Target, a TOBE domain-containing protein: MFNFIGLSNQLNVNLSAQGVTIDHCEGVFNIQPMPPAELLVQGKALLASRPSEIEFVNQGGIPGIVKRRSYLGEVIDYSVHIGDQELRVQKGRRDPLLNEGESCQIQFTKLHWYPAE

Starting minibinder: HHLAITIIHIIAATVAATTLPYLTKKIKKDAKKEAKKKGGKKGKKEAKKKAKKMIKRAAGAATYIYNFMANTMTNNYLNNQ

A model of the two together, with the target as the first chain:
């Protein structure tokens, strides 16, 4: 799904009374919008977001590591690892560059919640 | 400030309090359907066990909803000062 045409990232998450957690990723996150109540009962969910709908932030984000940086024409495409999961993040050439191996934090500007697989 | 914060918590608590029985009723209804579909002693026992686990999670979901709403509404209020 991820690298198919018009791709969405898919991130498996756990849902607890305290917030969102991600396997092998430290922290408890308050991710907006709130998951539907039915997913909260299931205790896990799939978070979908497009690579252009993710921002790198200095504080308050989900921690990750930049594993690869690729130039795809007009955009820079990053492979970001969140725990043992991969997300693709696409930024413009004018945005600050991150280096391979660099720690980062991400936030979603847009996302969709789905039942876990 | 304290009046607005109190109203925010009342709203969050009300939404959480109405969501919990709704989820509990839905879980019990779904468990009845699953027990009928599977049939037998083992199938009914599995459906009942699953329902108990999910009802416990419904309380956690209500808590999540309360905390999420209270925090979001408080931040929105404070940002408008």
């Amino acid at each position: 799904m991820f690298n198919f045409i018009g791709l969405s990232n898919q991130l498996n998450v756990n849902l607890s009374a305290q917030g969102v957690t991600i396997d092998h990723c430290e922290g408890v996150f308050n991710i907006q919008p709130m998951p539907p109540a039915e997913l909260l009962v299931q205790g896990k969910a799939l978070l979908a977001s497009r690579p252009s709908e993710i921002e790198f932030v200095n504080q308050g984000g989900i921690p990750g590591i930049v594993k690869r940086r690729s130039y795809l024409g007009e955009v820079i495409d990053y492979s970001v690892h969140i725990g043992d999961q991969e997300l693709r993040v696409q930024k413009g050439r004018r945005d600050p560059l991150l280096n391979e191996g660099e720690s980062c934090q991400i936030q979603f500007t847009k996302l969709h919640w789905y039942p876990a697989e | 400030h304290h009046l607005a914060i109190t109203i925010i918590h009342i709203i969050a608590a009300t939404v959480a309090a109405t969501t919990l029985p709704y989820l509990t009723k839905k879980i019990k209804k779904d468990a009845k359907k699953e027990a009928k579909k599977k049939g037998g002693k083992k199938g009914k026992k599995e459906a009942k066990k699953k329902a108990k686990k999910m009802i416990k999670r419904a309380a956690g979901a209500a808590t999540y909803i309360y905390n999420f709403m209270a925090n979001t509404m408080t931040n929105n209020y404070l940002n408008n000062q």

All structures and binding effects here are computed estimates, and none has been tested by experiment.

## Round 1: R57→K

Binder R57, in helix 2, rests against target V41 and hydrogen-bonds to the backbone of target Q42. The R57→K variant is predicted to bind about as well as the reference (the best design so far, here the starting one), so it is not kept. Lysine still touches V41 but loses the hydrogen bond, suggesting that this bond is dispensable.

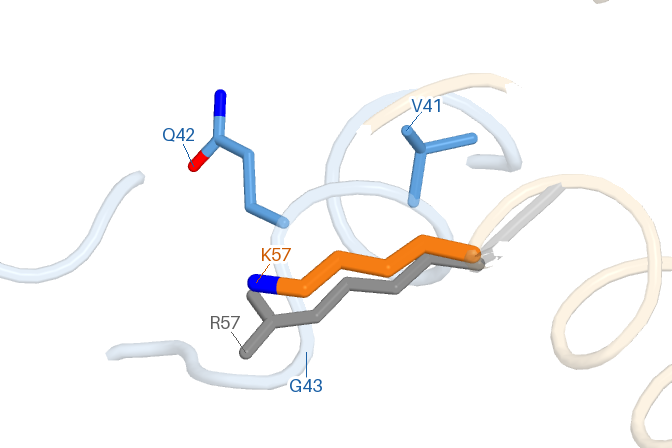
R57→K beside target V41 and Q42, with the old side chain gray, the new one orange and target residues blue. Here and below, any dashes link polar atoms that lie close in one sampled model; some don't hold up in repeat predictions, and the text doesn't count them.

## Round 2: R57→K/Y64→M

The same lysine comes with an edit to binder Y64, whose ring spans target A17, G19, M34, P35 and L40. This variant is expected to lose affinity. Methionine reaches target L15 and S16 but leaves M34 and P35, while K57 only grazes the target. Since R57→K alone is neutral, losing the ring is the likely cause.

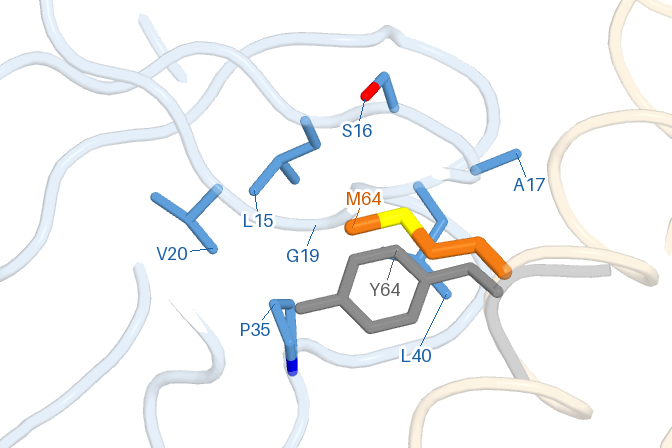
Y64→M among target L15, A17, P35 and L40.

## Round 3: A58→E

Binder A58 sits in helix 2, just brushing target V41. The predicted effect of A58→E on binding is strongly negative. No reliable bound arrangement emerges, perhaps because a larger, charged side chain fits poorly beside the nonpolar valine.

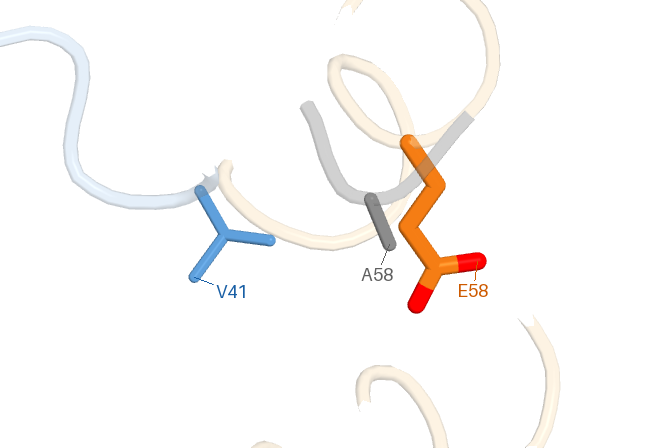
A58→E beside target V41.

## Round 4: Y64→V

Valine replaces the binder ring that lies across target A17, G19, M34, P35 and L40. With Y64→V, contact with the target should weaken sharply. The binder can no longer be placed with confidence. A short, branched side chain probably cannot cover this broad patch.

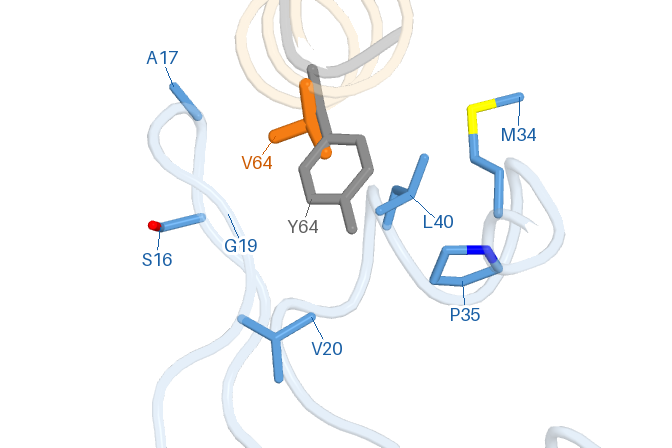
Y64→V among target A17, G19, M34 and L40.

## Round 5: A58→D

Aspartate takes the place of binder A58, at the edge of target V41. The A58→D interface is predicted to bind far worse. Its geometry is uncertain, but both acids fare badly despite their different lengths, which suggests a cost for burying negative charge here.

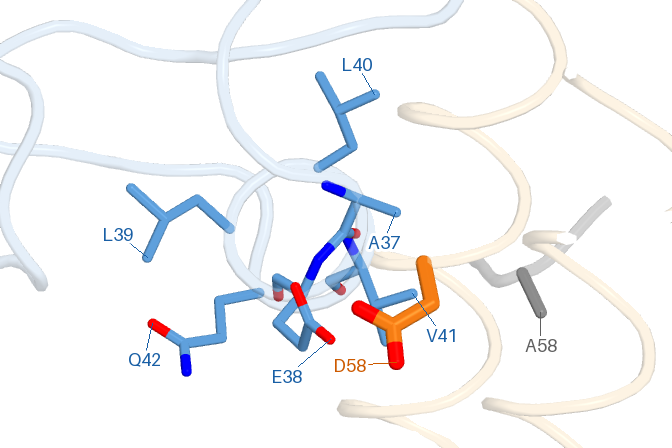
A58→D overlaid on the reference pose, near target E38, L40 and V41.

## Round 6: F68→A

Binder F68, further along helix 2, lies against target N30, Q32 and M34. The F68→A variant is expected to keep roughly the affinity of the reference, which stays unchanged. Alanine retains only M34, while binder T72 gains a hydrogen bond to target Q32 that may offset the missing ring.

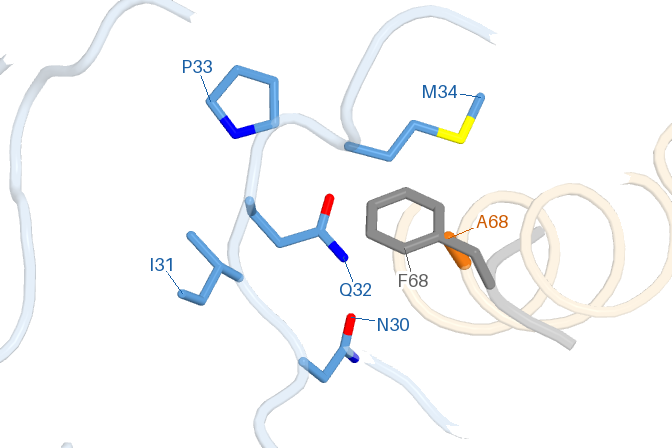
F68→A beside target N30, Q32 and M34.

## Round 7: T24→I/F68→Y

Binder T24, in helix 1, has no lasting target contact, whereas F68 meets target N30, Q32 and M34. The computed effect of T24→I/F68→Y is positive, and this design becomes the reference.

Y68 sits against target Q32, P33 and M34 and hydrogen-bonds to the M34 backbone. Binder I24 stays off the target, though nearby I27 now reaches target V41. Tyrosine's hydroxyl is a plausible source of the gain, but neither edit is tested alone.

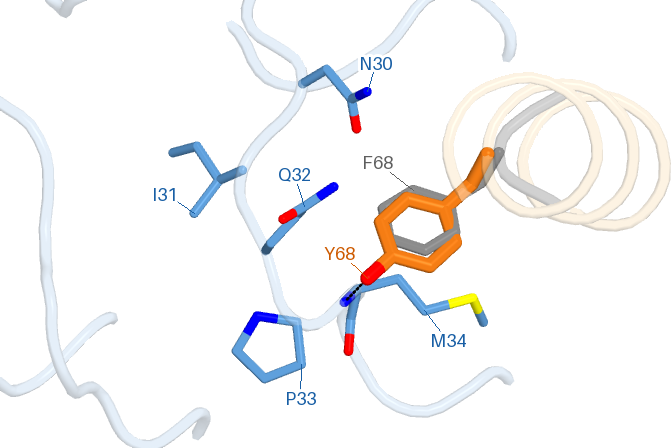
F68→Y beside target Q32, P33 and M34.

## Round 8: A61→R

Binder A61 tucks its methyl group against target L40. When A61→R is applied, binding is predicted to weaken greatly. There is no dependable model of the complex; a long, charged arginine probably cannot fit where the helix runs so close to the target.

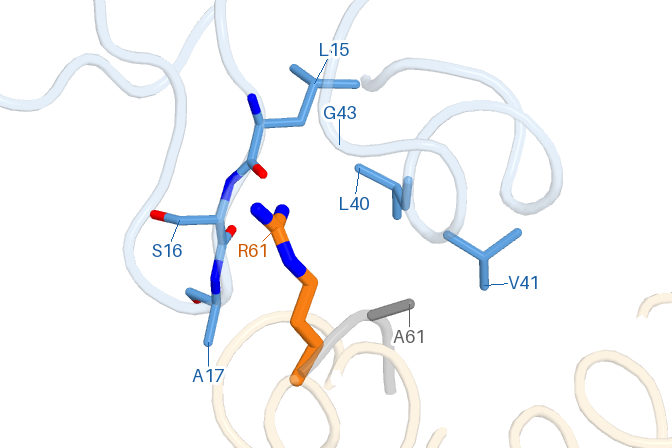
A61→R overlaid on the reference pose, near target L15, L40 and V41.

## Round 9: Y64→I

In the current reference, binder Y64 covers target A17, G19, V20, P35 and L40. The Y64→I variant is modelled as binding far worse, with no well-defined position on the target. As with valine, hydrophobicity alone seems a poor substitute for a flat ring.

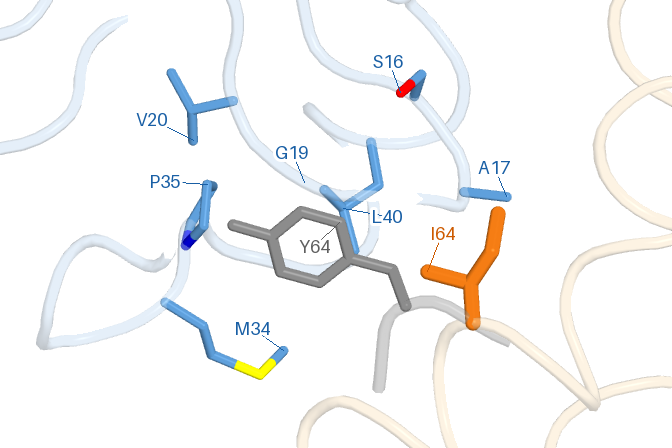
Y64→I overlaid on the reference pose, among target A17, G19, P35 and L40.

## Round 10: T63→K/N67→G

Binder T63 leans on target A17, which binder N67 only skims. The T63→K/N67→G variant is expected to lose much of its affinity. Lysine hardly reaches A17, and glycine makes no consistent contact. Looser packing or glycine's tendency to destabilize helices could be responsible, and the two cannot be separated here.

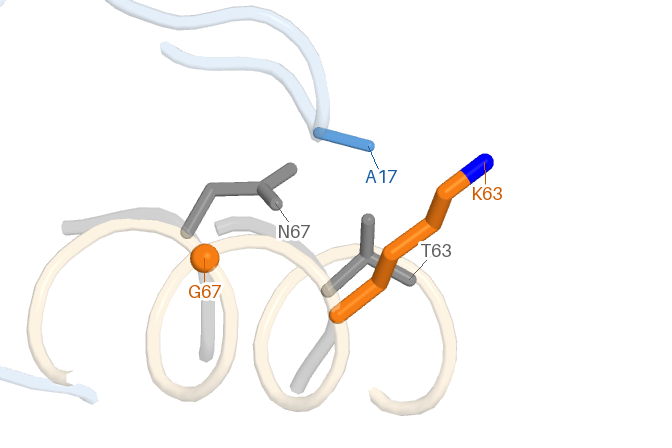
T63→K/N67→G beside target A17.

## Round 11: I65→T

Binder I65 makes nonpolar contact with target M34 and L40. The predicted effect of I65→T is about neutral, and the reference keeps isoleucine. Threonine leaves L40 and only brushes M34, so this packing appears to contribute little.

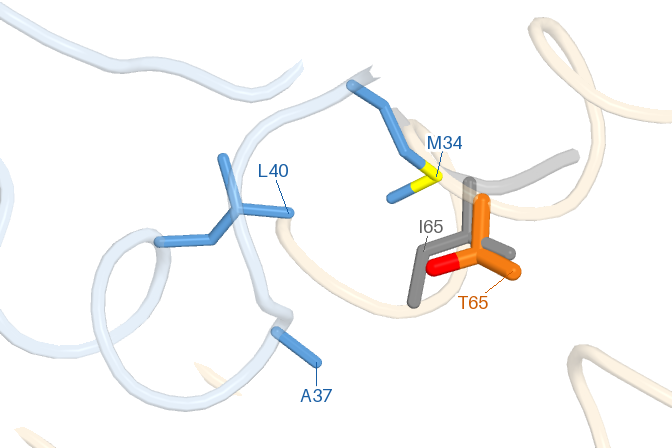
I65→T near target M34 and L40.

## Round 12: M54→K/G60→R/Y64→F

Binder M54 grazes target V41 and Q42, binder G60 grazes target A17, and Y64 covers the patch around target G19 and L40. With M54→K/G60→R/Y64→F, modelled binding is essentially unchanged, so the edits are not carried forward.

F64 occupies much the same patch and forms a backbone-to-backbone hydrogen bond with A17. R60 meets A17 and hydrogen-bonds to the V41 backbone, while K54 stays marginal. The ring at 64 may matter more than its hydroxyl, although the accompanying edits could hide a cost.

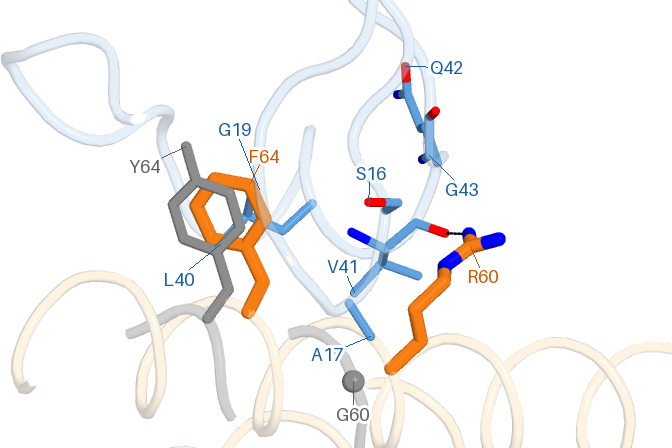
G60→R/Y64→F among target A17, G19, L40 and V41.

## Round 13: T63→Q

Glutamine replaces binder T63, which rests on target A17. The T63→Q interface is predicted to bind much as before, and threonine stays. Glutamine makes the same contact, so A17 apparently accepts more than one uncharged partner here.

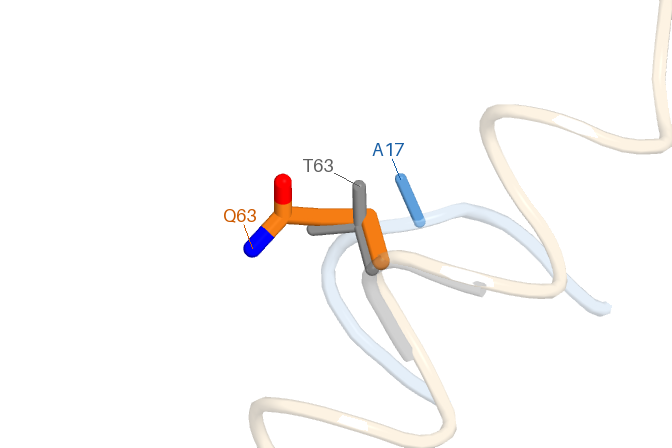
T63→Q beside target A17.

## Round 14: G60→V

Lacking a side chain, binder G60 scarcely reaches target A17. The G60→V variant is expected to gain affinity and becomes the reference.

Valine settles against A17. Binder A61 and Y64 pick up target V41 and L15, respectively, and binder N67 hydrogen-bonds to the A17 backbone. Binder K26, I27 and R57 give up some packing. Valine probably fills a gap, and replacing glycine may also steady the helix.

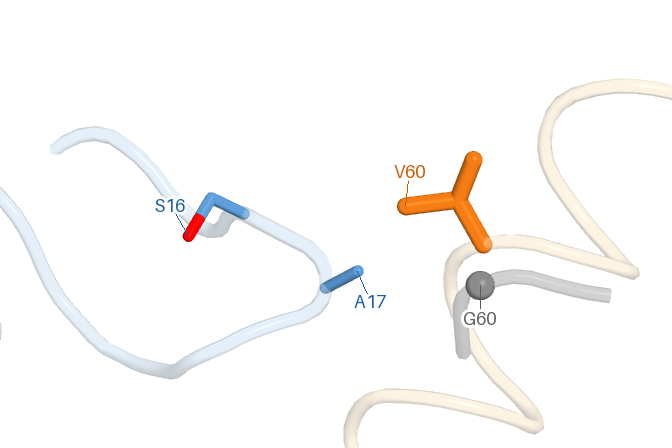
G60→V beside target S16 and A17.

## Round 15: T63→L/I65→K

Binder T63 touches target A17, and binder I65 touches target M34 and L40. The computed effect of T63→L/I65→K on binding is negative. Leucine holds on to A17, but lysine keeps only M34, and binder Y64 loses its packing against A17. Because I65→T gives up L40 without a clear cost, charge beside a nonpolar patch is a likelier problem, though leucine may also contribute.

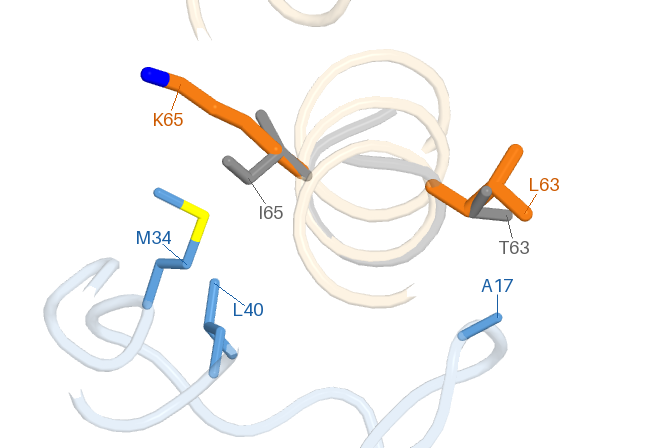
T63→L/I65→K near target A17, M34 and L40.

## Round 16: R57→F/Y64→Q/T72→S

Binder R57 now hydrogen-bonds to the backbones of target L15 and V41, Y64 fills its nonpolar patch, and binder T72 hydrogen-bonds to target N30 and Q32. With R57→F/Y64→Q/T72→S, contact is predicted to weaken severely. No trustworthy complex results. Losing the aromatic ring fits the earlier results at position 64, but the other edits may add to the damage.

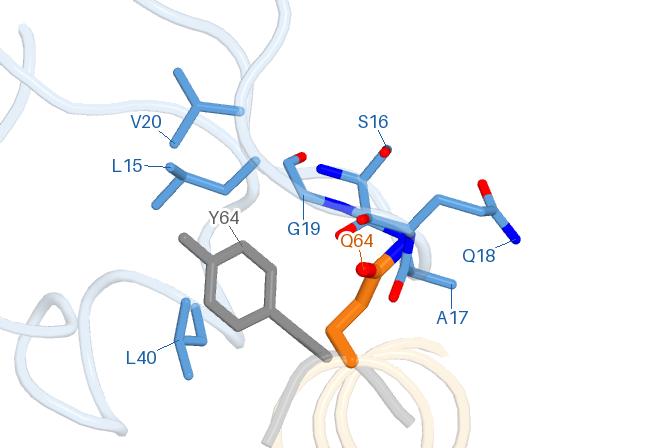
Y64→Q overlaid on the reference pose, among target L15, A17, G19 and L40.

## Round 17: P21→V/Y22→R/A59→V

Binder P21 in helix 1 and A59 in helix 2 have no stable target contact, and binder Y22 just skims target E38. The P21→V/Y22→R/A59→V variant is predicted to bind better and becomes the reference.

None of the new residues engages the target steadily, and binder Y64 and Y68 lose target L15 and P33, respectively, so the contacts do not explain the gain. Removing proline might stabilize helix 1, but that edit is not isolated.

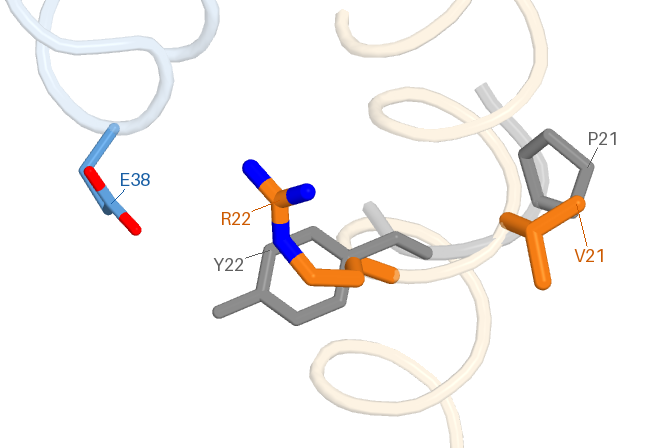
P21→V/Y22→R near target E38.

## The resulting design

The round 17 design is the best overall. It carries P21→V/Y22→R/T24→I/A59→V/G60→V/F68→Y and is predicted to bind far better than the start, with a confidently modelled interface.

Final sequence: HHLAITIIHIIAATVAATTLVRLIKKIKKDAKKEAKKKGGKKGKKEAKKKAKKMIKRAVVAATYIYNYMANTMTNNYLNNQ

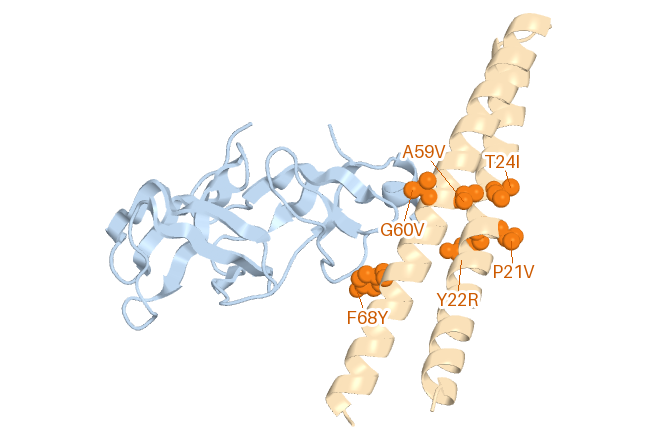
The final complex, with the target pale blue, the binder pale orange and side chains that differ from the start as orange spheres.

## What this target wants

The predictions favor a helix that lays an aromatic ring at binder position 64 across target A17, G19, M34, P35 and L40. Tyrosine suits this position, and phenylalanine appears tolerated alongside other edits. Around it, they favor valine at 60 against target A17 and small alanines at 58 and 61, near target V41 and L40. Tyrosine at 68 offers a hydrogen bond to the target's M34 backbone, though its benefit is seen only together with T24→I.

Binder L23, R57, T63, I65 and N67 complete the interface. There is some latitude here, since lysine at 57, glutamine at 63 and threonine at 65 each leave predicted binding about level.

The predictions argue against non-aromatic residues at 64, acids at 58 and arginine at 61. They also disfavor T63→K/N67→G and T63→L/I65→K, where the loss cannot be assigned to either member of the pair.